# Minibinder design against a Lelliottia tail fiber assembly protein

The target was the tail fiber assembly protein of Lelliottia sp. V104_15.

Target sequence: MGKIFYSASKRGFFLEEDKAIYEDASGWPMDALEISQQMYEDLLSGQSNGQQIIPDATGYPVLVTPEVDPKVVTAQNTDQFNRLLIATSAAAFPLQSAVTLGIATSEDQSALAALQQYAIDLANTDLSQNPAAFPAAPAGVKLPI

Starting binder sequence: MKKYKLEIVIRLKDGKKKLEEVELEDLENLSPEELNDVIKEKVKEAVKEVVGKKEIKLKLVGGPLQGFIKHYTFEYQADDGTSVHANLFELQ

In silico complex, binder last:
């Protein structure tokens, strides 16, 4: 990847390899400051962990923990909880059915127990925390992308 | 009512590039998840138009996976090898 620039005025990242395309349209930002590849990757990773990218006093990008409404935090965590619970239930249902019908293998019974314990751990997660401390999912729990 | 522009740089597998621009309004009242969904749908439609496909799958590979903060840069990877670099910014 070529050189990477940050524009404080547009609060966005601009790749040098795309400069000609921008110049044919909205223009290359006059305040673009070069940043390292490692800094770019760290900044985008921070966004994935709930941090916000803002310019500092010199125009360089920094990560900050945003001030968030507790209702938004709880709503997001509730949505994630519901997604995990639905996926857990979907994984558990065939295993529970096999147990109920008397055809479950020992592996089926172990996988079912792991999913049942995970569901209990999910139910005990404090959804008001930012981020919520969701337990690690066992095999078979798959979230859509 | 605040207005925004989404600048979408689409990089095809063969190295050809295209810039698409989309105007958006009223993003301030969206939850972070709703905002990410709106951006993803706009990016998907732009990519489908550029590559000429009826369906395409995008994966967010840079930026928030569960955004609750408005983000200004997004990176996507499509299932056909297309990549996307998008910037969202407010219009004055």
């Amino acid at each position: 990847m070529g050189k990477i620039f940050y524009s404080a005025s547009k609060r966005g990242f601009f790749l040098e390899e795309d400069k000609a395309i921008y110049e044919d349209a909205s223009g290359w930002p006059m305040d673009a400051l070069e940043i390292s590849q490692q800094m770019y990757e760290d900044l985008l990773s921070g966004q994935s962990n709930g941090q916000q990218i803002i310019p500092d006093a010199t125009g360089y990008p920094v990560l900050v923990t945003p001030e968030v409404d507790p209702k938004v935090v709880t709503a997001q965590n509730t949505d994630q909880f519901n997604r995990l619970l639905i996926a857990t239930s979907a994984a558990a249902f065939p295993l529970q059915s096999a147990v109920t019908l008397g055809i479950a293998t020992s592996e089926d019974q172990s996988a079912l127990a792991a999913l049942q314990q995970y569901a209990i751990d999910l139910a005990n997660t404090d959804l008001s925390q930012n981020p919520a401390a969701f337990p690690a999912a066992p095999a078979g729990v798959k979230l859509p992308i | 009512m605040k207005k925004y522009k989404l600048e979408i740089v689409i990089r095809l597998k063969d190295g050809k590039k295209k810039l698409e621009e989309v105007e958006l309004e009223d993003l301030e009242n969206l939850s972070p998840e709703e905002l990410n969904d709106v951006i993803k749908e706009k990016v998907k439609e732009a990519v489908k138009e550029v590559v000429g496909k009826k369906e395409i799958k995008l994966k967010l590979v840079g930026g928030p996976l569960q955004g609750f903060i408005k983000h200004y840069t997004f990176e996507y990877q499509a299932d056909d090898g297309t990549s996307v670099h998008a910037n969202l910014f407010e219009l004055q």

All structures and binding effects described here were computed, and none was measured.

## The acidic target helix and the interface rim

The first design combined K17->N/G62->H. Binder K17 had formed salt bridges with target E17 and D18, hydrogen-bonded to the E17 backbone and touched target I21, while binder G62 had no lasting contact. With these mutations, the binder likely ranked above the starting sequence. The asparagine hydrogen-bonded to target D18 and stayed against I21, and the histidine reached target L44, perhaps covering hydrophobic surface that glycine had left bare. Both were kept, and this design became the reference, the best so far and the basis for further mutations.

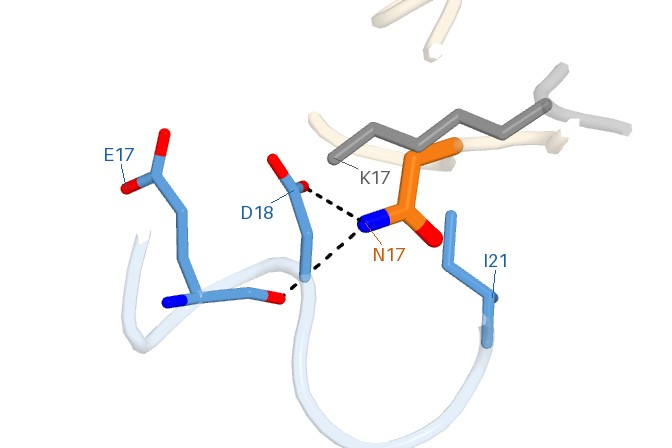
K17->N beside target E17, D18 and I21, with the old side chain in gray, the new one in orange and target residues in blue. These views use one predicted model apiece and draw its polar contacts as dashes; the text goes by what most predictions agree on, which may be fewer bonds.

H71->P replaced a strand residue that rested against target R11. The predicted interaction kept the strength of the reference, and the mutation was not adopted. Proline lay against the same arginine, suggesting that histidine's particular chemistry was not needed there.

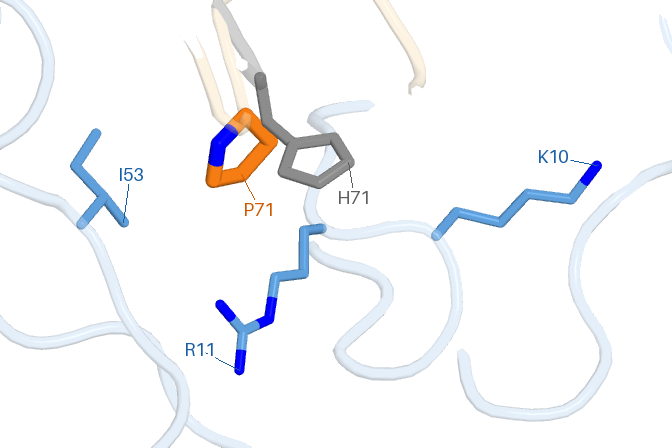
H71->P with target K10, R11 and I53.

S31->F altered a loop residue with no consistent target partner. The computed result was no change in binding, so serine stayed. Phenylalanine reached target Q80, but contact with a polar residue outside the main site probably offered little.

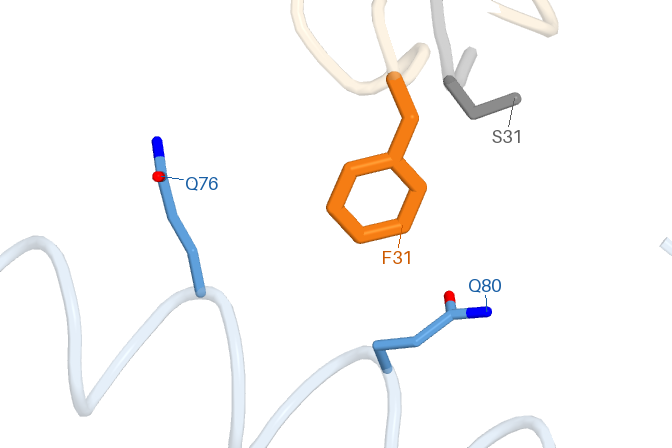
S31->F with target Q76 and Q80.

## The hydrophobic patch at target I21 and Y22

Next came K18->P/L19->I/F89->W. Binder K18 had grazed target I21, binder L19 had sat against target I21 and Y22, and binder F89 against target K10 and F14. The variant showed a large loss in predicted affinity and was dropped. Isoleucine kept leucine's partners and added target A25, but proline made no stable contact and tryptophan lost target F14. Proline lacks a backbone amide hydrogen and may have disturbed the binder's second strand, although the bulkier tryptophan could also have contributed.

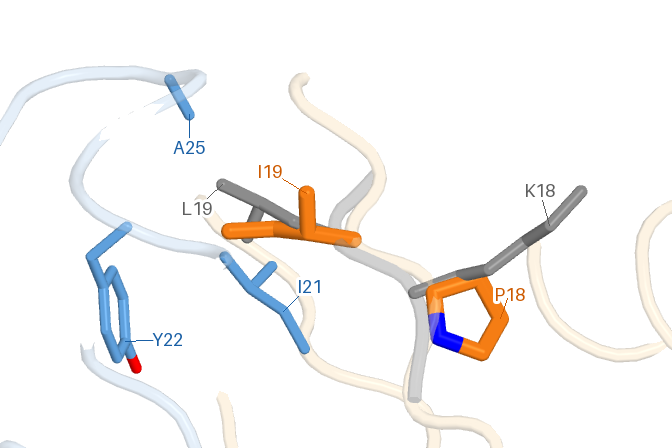
L19->I and K18->P with target I21, Y22 and A25.

In N17->Y/P64->Y/L65->A, the old asparagine had engaged target D18 and I21, and the proline had brushed target Q47 and S48. The leucine had held target S48 through packing and a hydrogen bond between backbones. Relative to the reference, these mutations lowered modelled affinity and were set aside. Binder Y17 bonded to the target E17 backbone instead, the backbone of binder Y64 bonded to target S48, and alanine lost touch with the target. The new bonds apparently did not repay the contacts given up.

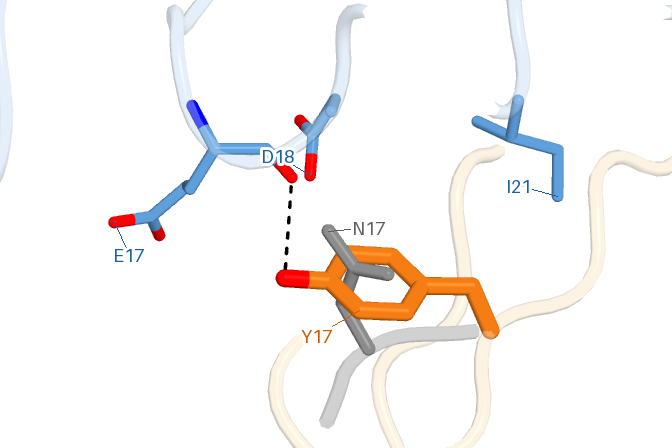
N17->Y with target E17, D18 and I21.

L19->T/E21->I changed the leucine covering target I21 and Y22 and a glutamate at the fringe of target A25 and S26. With this pair, the binder likely ranked far below the reference, which was retained. The complex could not be modelled reliably, so the new contacts were unknown. A smaller, polar threonine would plausibly cover the hydrophobic patch poorly, but its effect was not isolated.

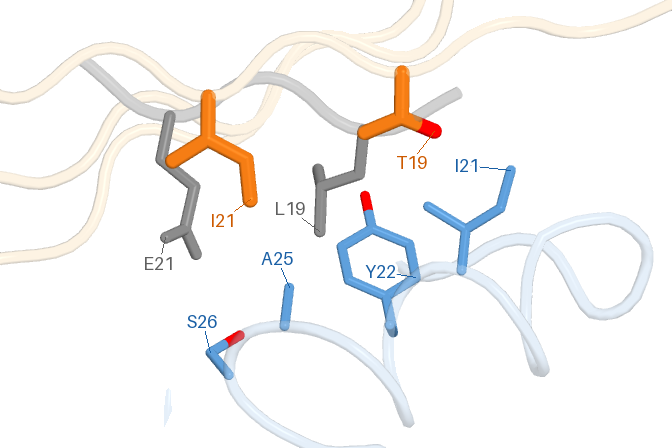
L19->T and E21->I with target I21, Y22, A25 and S26.

## The target F13 strand and the helix around Q47

P64->Q/Y72->N/N87->T replaced the proline near target Q47 and S48, a tyrosine lying against target Q47, and an asparagine hydrogen-bonded to the target F13 backbone. The modelled interaction lost strength against the reference, and the design was discarded. Binder N72 bonded to target Q47 and the backbone of binder Q64 to target S48, but threonine only skimmed target G12 and F13. Its shorter reach probably cost the bond to the target strand, one possible source of the loss.

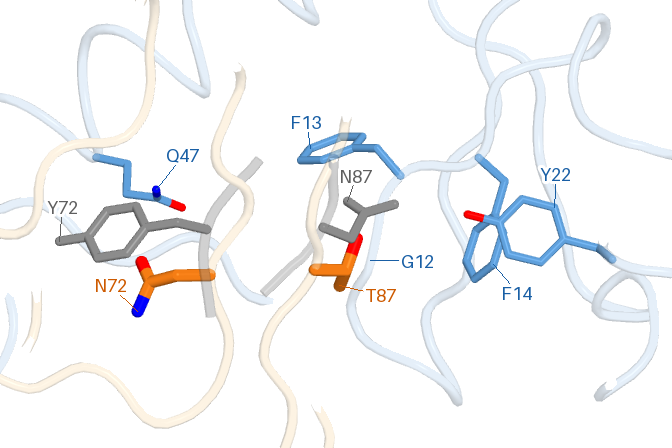
N87->T and Y72->N with target G12, F13, F14, Y22 and Q47.

L58->V/Q66->K/Y72->A changed a leucine with no regular target contact, a glutamine loosely adjoining target S48, N49 and G50, and the same tyrosine on target Q47. The predicted result was an improvement in binding, and all three mutations entered the reference. Valine stayed clear of the target, lysine grazed target N49 and G50, and alanine scarcely reached target Q47. Elsewhere, binder N87 settled against target G12. These contacts did not clearly explain the gain, though the tyrosine ring appeared dispensable.

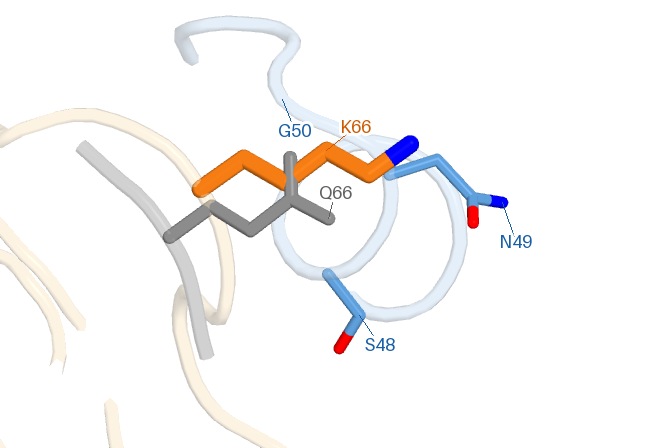
Q66->K with target S48, N49 and G50.

N29->L/P64->M involved a loop asparagine without a firm partner and the proline, which now rested on target Q47. The variant showed essentially no change in computed affinity and was not kept. Leucine met target D79 and the methionine backbone bonded to target S48, while binder N17 lost a bond to the target E17 backbone. The gains and losses may have cancelled.

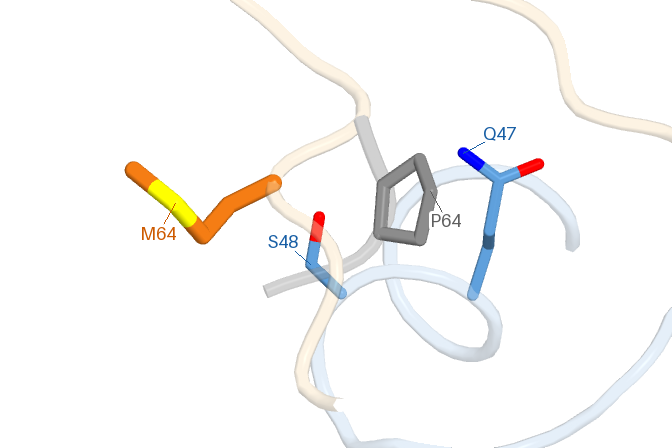
P64->M with target Q47 and S48.

E21->L/H62->V/T73->D altered the glutamate near target A25 and S26, the histidine on target L44, and a threonine that lay against target F13 and L44 while its backbone bonded to target Q47. With the reference as the baseline, expected affinity fell sharply, and the set was rejected. Leucine found no lasting partner and valine still touched target L44, whereas aspartate kept target F13 and Q47 but lost L44. Placing a charge among hydrophobic side chains was a likely cost, though it was not tested alone.

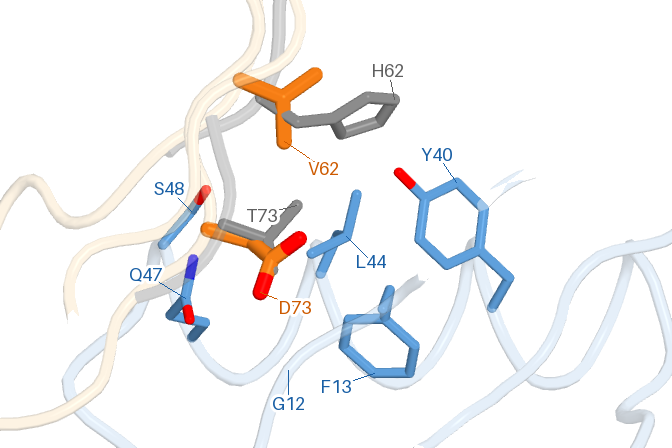
T73->D and H62->V with target G12, F13, Y40, L44, Q47 and S48.

## The binder's sheet and an outlying loop

D80->N removed a charge from a loop position that did not persistently touch the target. With it, the binder likely ranked alongside the reference, which stayed in place. Asparagine found no partner either, consistent with a position of little importance to the interface.

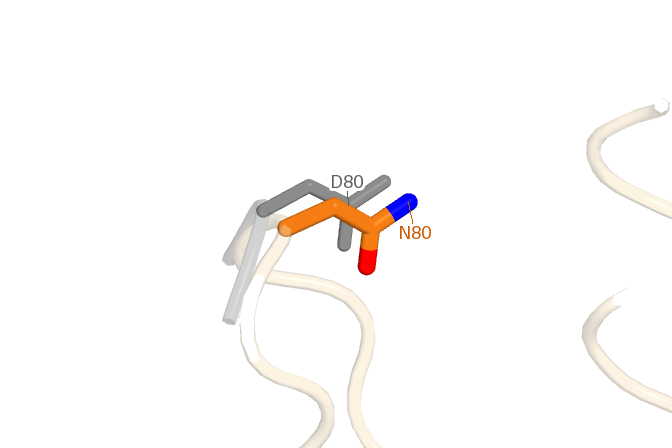
D80->N, with no target residue near enough to be drawn.

R11->N/E75->F/F89->W replaced the binder arginine paired with target E17 and D18, the glutamate hydrogen-bonded to target Y40, and the phenylalanine against target K10. The predicted interaction was far weaker than that of the reference, and nothing was carried forward. No dependable binding geometry emerged. Removing the salt bridges and the partner of target Y40 could account for this, but F89->W had also been part of an earlier large loss.

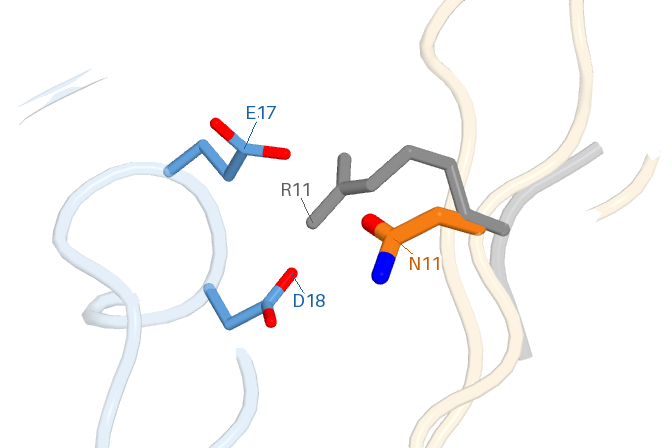
Binder R11->N with target E17 and D18.

V9->I/K18->T/L19->P changed a valine touching target D18, I21 and Y22, the lysine skirting target I21, and the leucine on target I21 and Y22. The modelled result was a loss of binding, so the reference stood. Isoleucine lost target I21, proline lost target Y22, and threonine had no stable contact. Thinner coverage of the hydrophobic patch and a proline within the strand were both plausible causes.

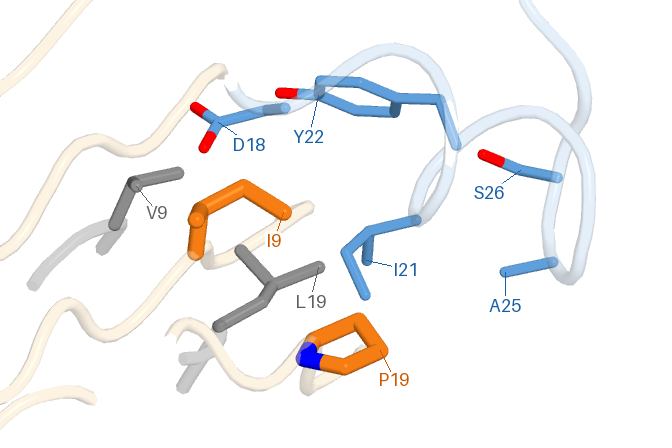
V9->I and L19->P with target D18, I21, Y22, A25 and S26.

## Target K10 to D18 and the outer surface

H71->G removed the side chain that leaned on target R11. This variant showed a gain in predicted affinity and became the reference. Glycine only brushed target K10 and R11, but binder L65 gained a backbone bond to target Q47 and contact with S48, and binder E7 met target Y22. Since proline had merely matched histidine here, glycine's small size or backbone freedom may have let the surrounding interface sit closer.

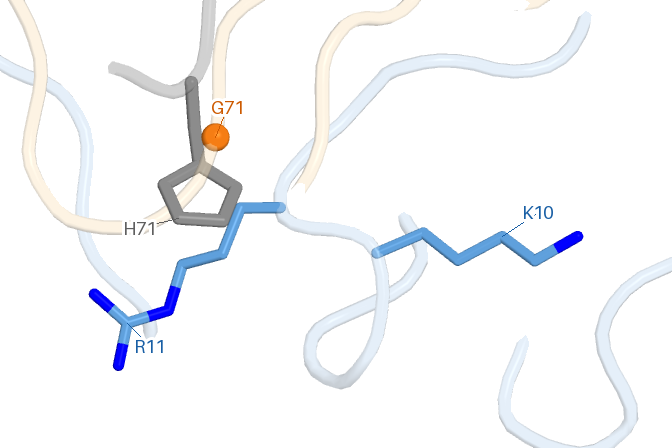
H71->G with target K10 and R11.

N17->K/N29->L changed the asparagine engaging target D18 and I21, along with the unpartnered loop asparagine. Against the new reference, the pair lowered computed affinity and was left out. Lysine formed a salt bridge with target D18 and bonded to the E17 backbone, while leucine reached target Q80 and R83. Neighbouring binder residues gained outlying contacts too, but binder P64 and L65 lost interactions with target Q47. The outer contacts may have come at the expense of the central fit.

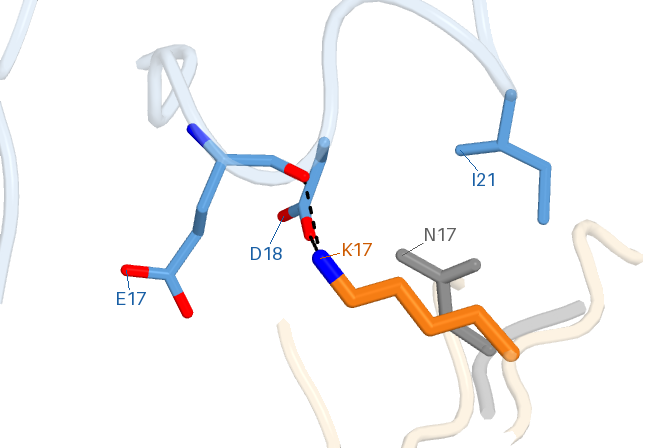
N17->K with target E17, D18 and I21, with the old binder superimposed on the new pose.

N17->K was then made alone, again replacing the partner of target D18 and I21. With this mutation, the binder likely ranked level with the reference, and asparagine was retained. Lysine made the same polar contacts as in the paired design but left target I21, apparently an even trade. This suggested that G62->H had driven the first design's gain. It also implicated N29->L in the preceding loss, though only in that context, since N29->L/P64->M had been neutral.

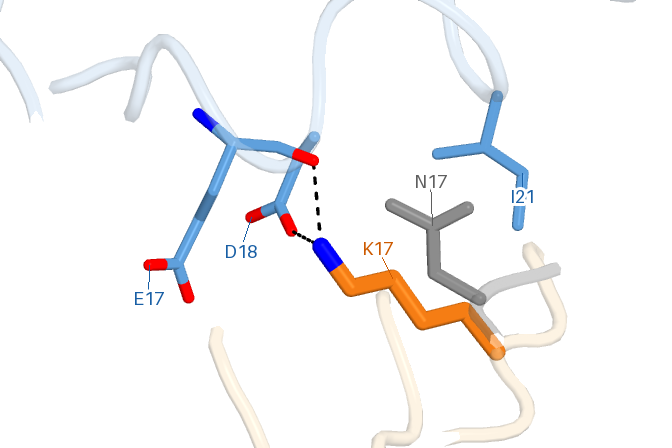
N17->K with target E17, D18 and I21.

K70->R/T73->V/L88->T changed a lysine pressed against the similarly charged target R11, the threonine on target F13 and L44, and a leucine just reaching target K10. The threonine had also hydrogen-bonded to the target F13 backbone. The modelled interaction lost a great deal of strength against the reference, and the design was dropped. Arginine remained near the positive charge of target R11 without the packing, and binder T88 grazed that same residue. Valine kept a backbone bond to target Q47 and contact with F13, but lost L44 and the F13 hydrogen bond. Valine resembles threonine in shape but lacks its hydroxyl, so that group may have mattered, although the other mutations could have shared the blame.

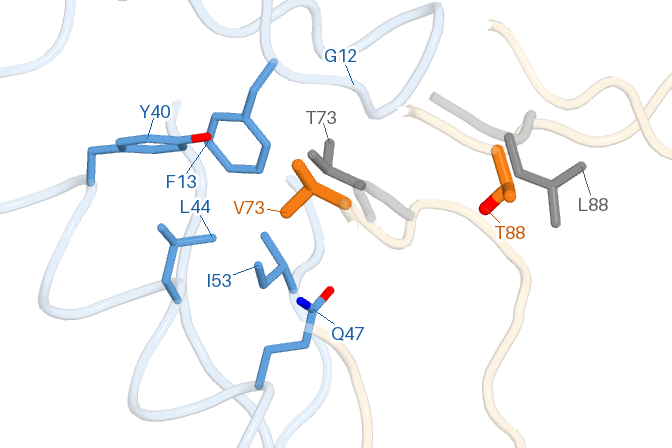
T73->V and L88->T with target G12, F13, Y40, L44, Q47 and I53.

## The whole interface

The best design was the reference established by H71->G. It carried K17->N/L58->V/G62->H/Q66->K/H71->G/Y72->A and was predicted to bind far better than the start, with a confidently modelled interface.

Final binder sequence: MKKYKLEIVIRLKDGKNKLEEVELEDLENLSPEELNDVIKEKVKEAVKEVVGKKEIKVKLVHGPLKGFIKGATFEYQADDGTSVHANLFELQ

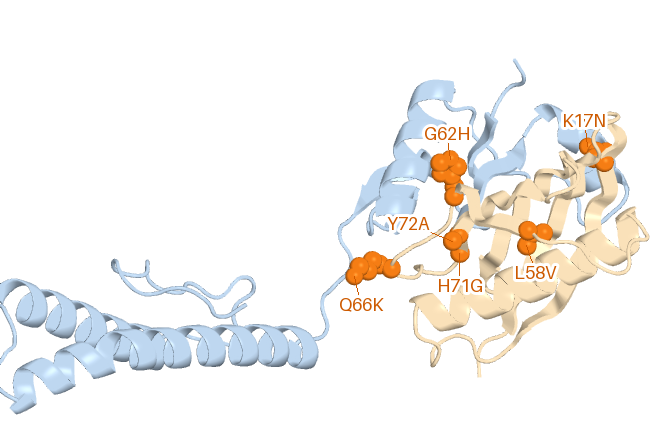
The final complex, with the target in pale blue, the binder in pale orange and side chains that differ from the start as orange spheres.

The predictions favored a binder that met the target F13 backbone with hydrogen-bonding side chains, supplied by binder T73, H85 and N87. Nearby, binder H62 covered target L44, and binder E75 bonded to target Y40. The target's I21 and Y22 patch was best served by aliphatic residues, binder V9 and L19, and its acidic E17 and D18 by the positive charge of binder R11. Binder position 17 accepted either asparagine or lysine. Glycine was preferred at binder position 71 and alanine sufficed at 72, next to a loop that held target Q47, S48 and Q52 through backbone hydrogen bonds.

The predictions disfavored designs with proline in the binder's second strand, substitutions at binder L19 or T73, tryptophan at binder position 89, or loss of the polar contacts made by binder R11, E75 and N87. Each of those warnings came from combined mutations, so the individual causes remained inferences. Hydrophobic residues reaching toward target D79, Q80 and R83 brought no predicted benefit, and a close fit at the main site appeared to matter more than a wider footprint.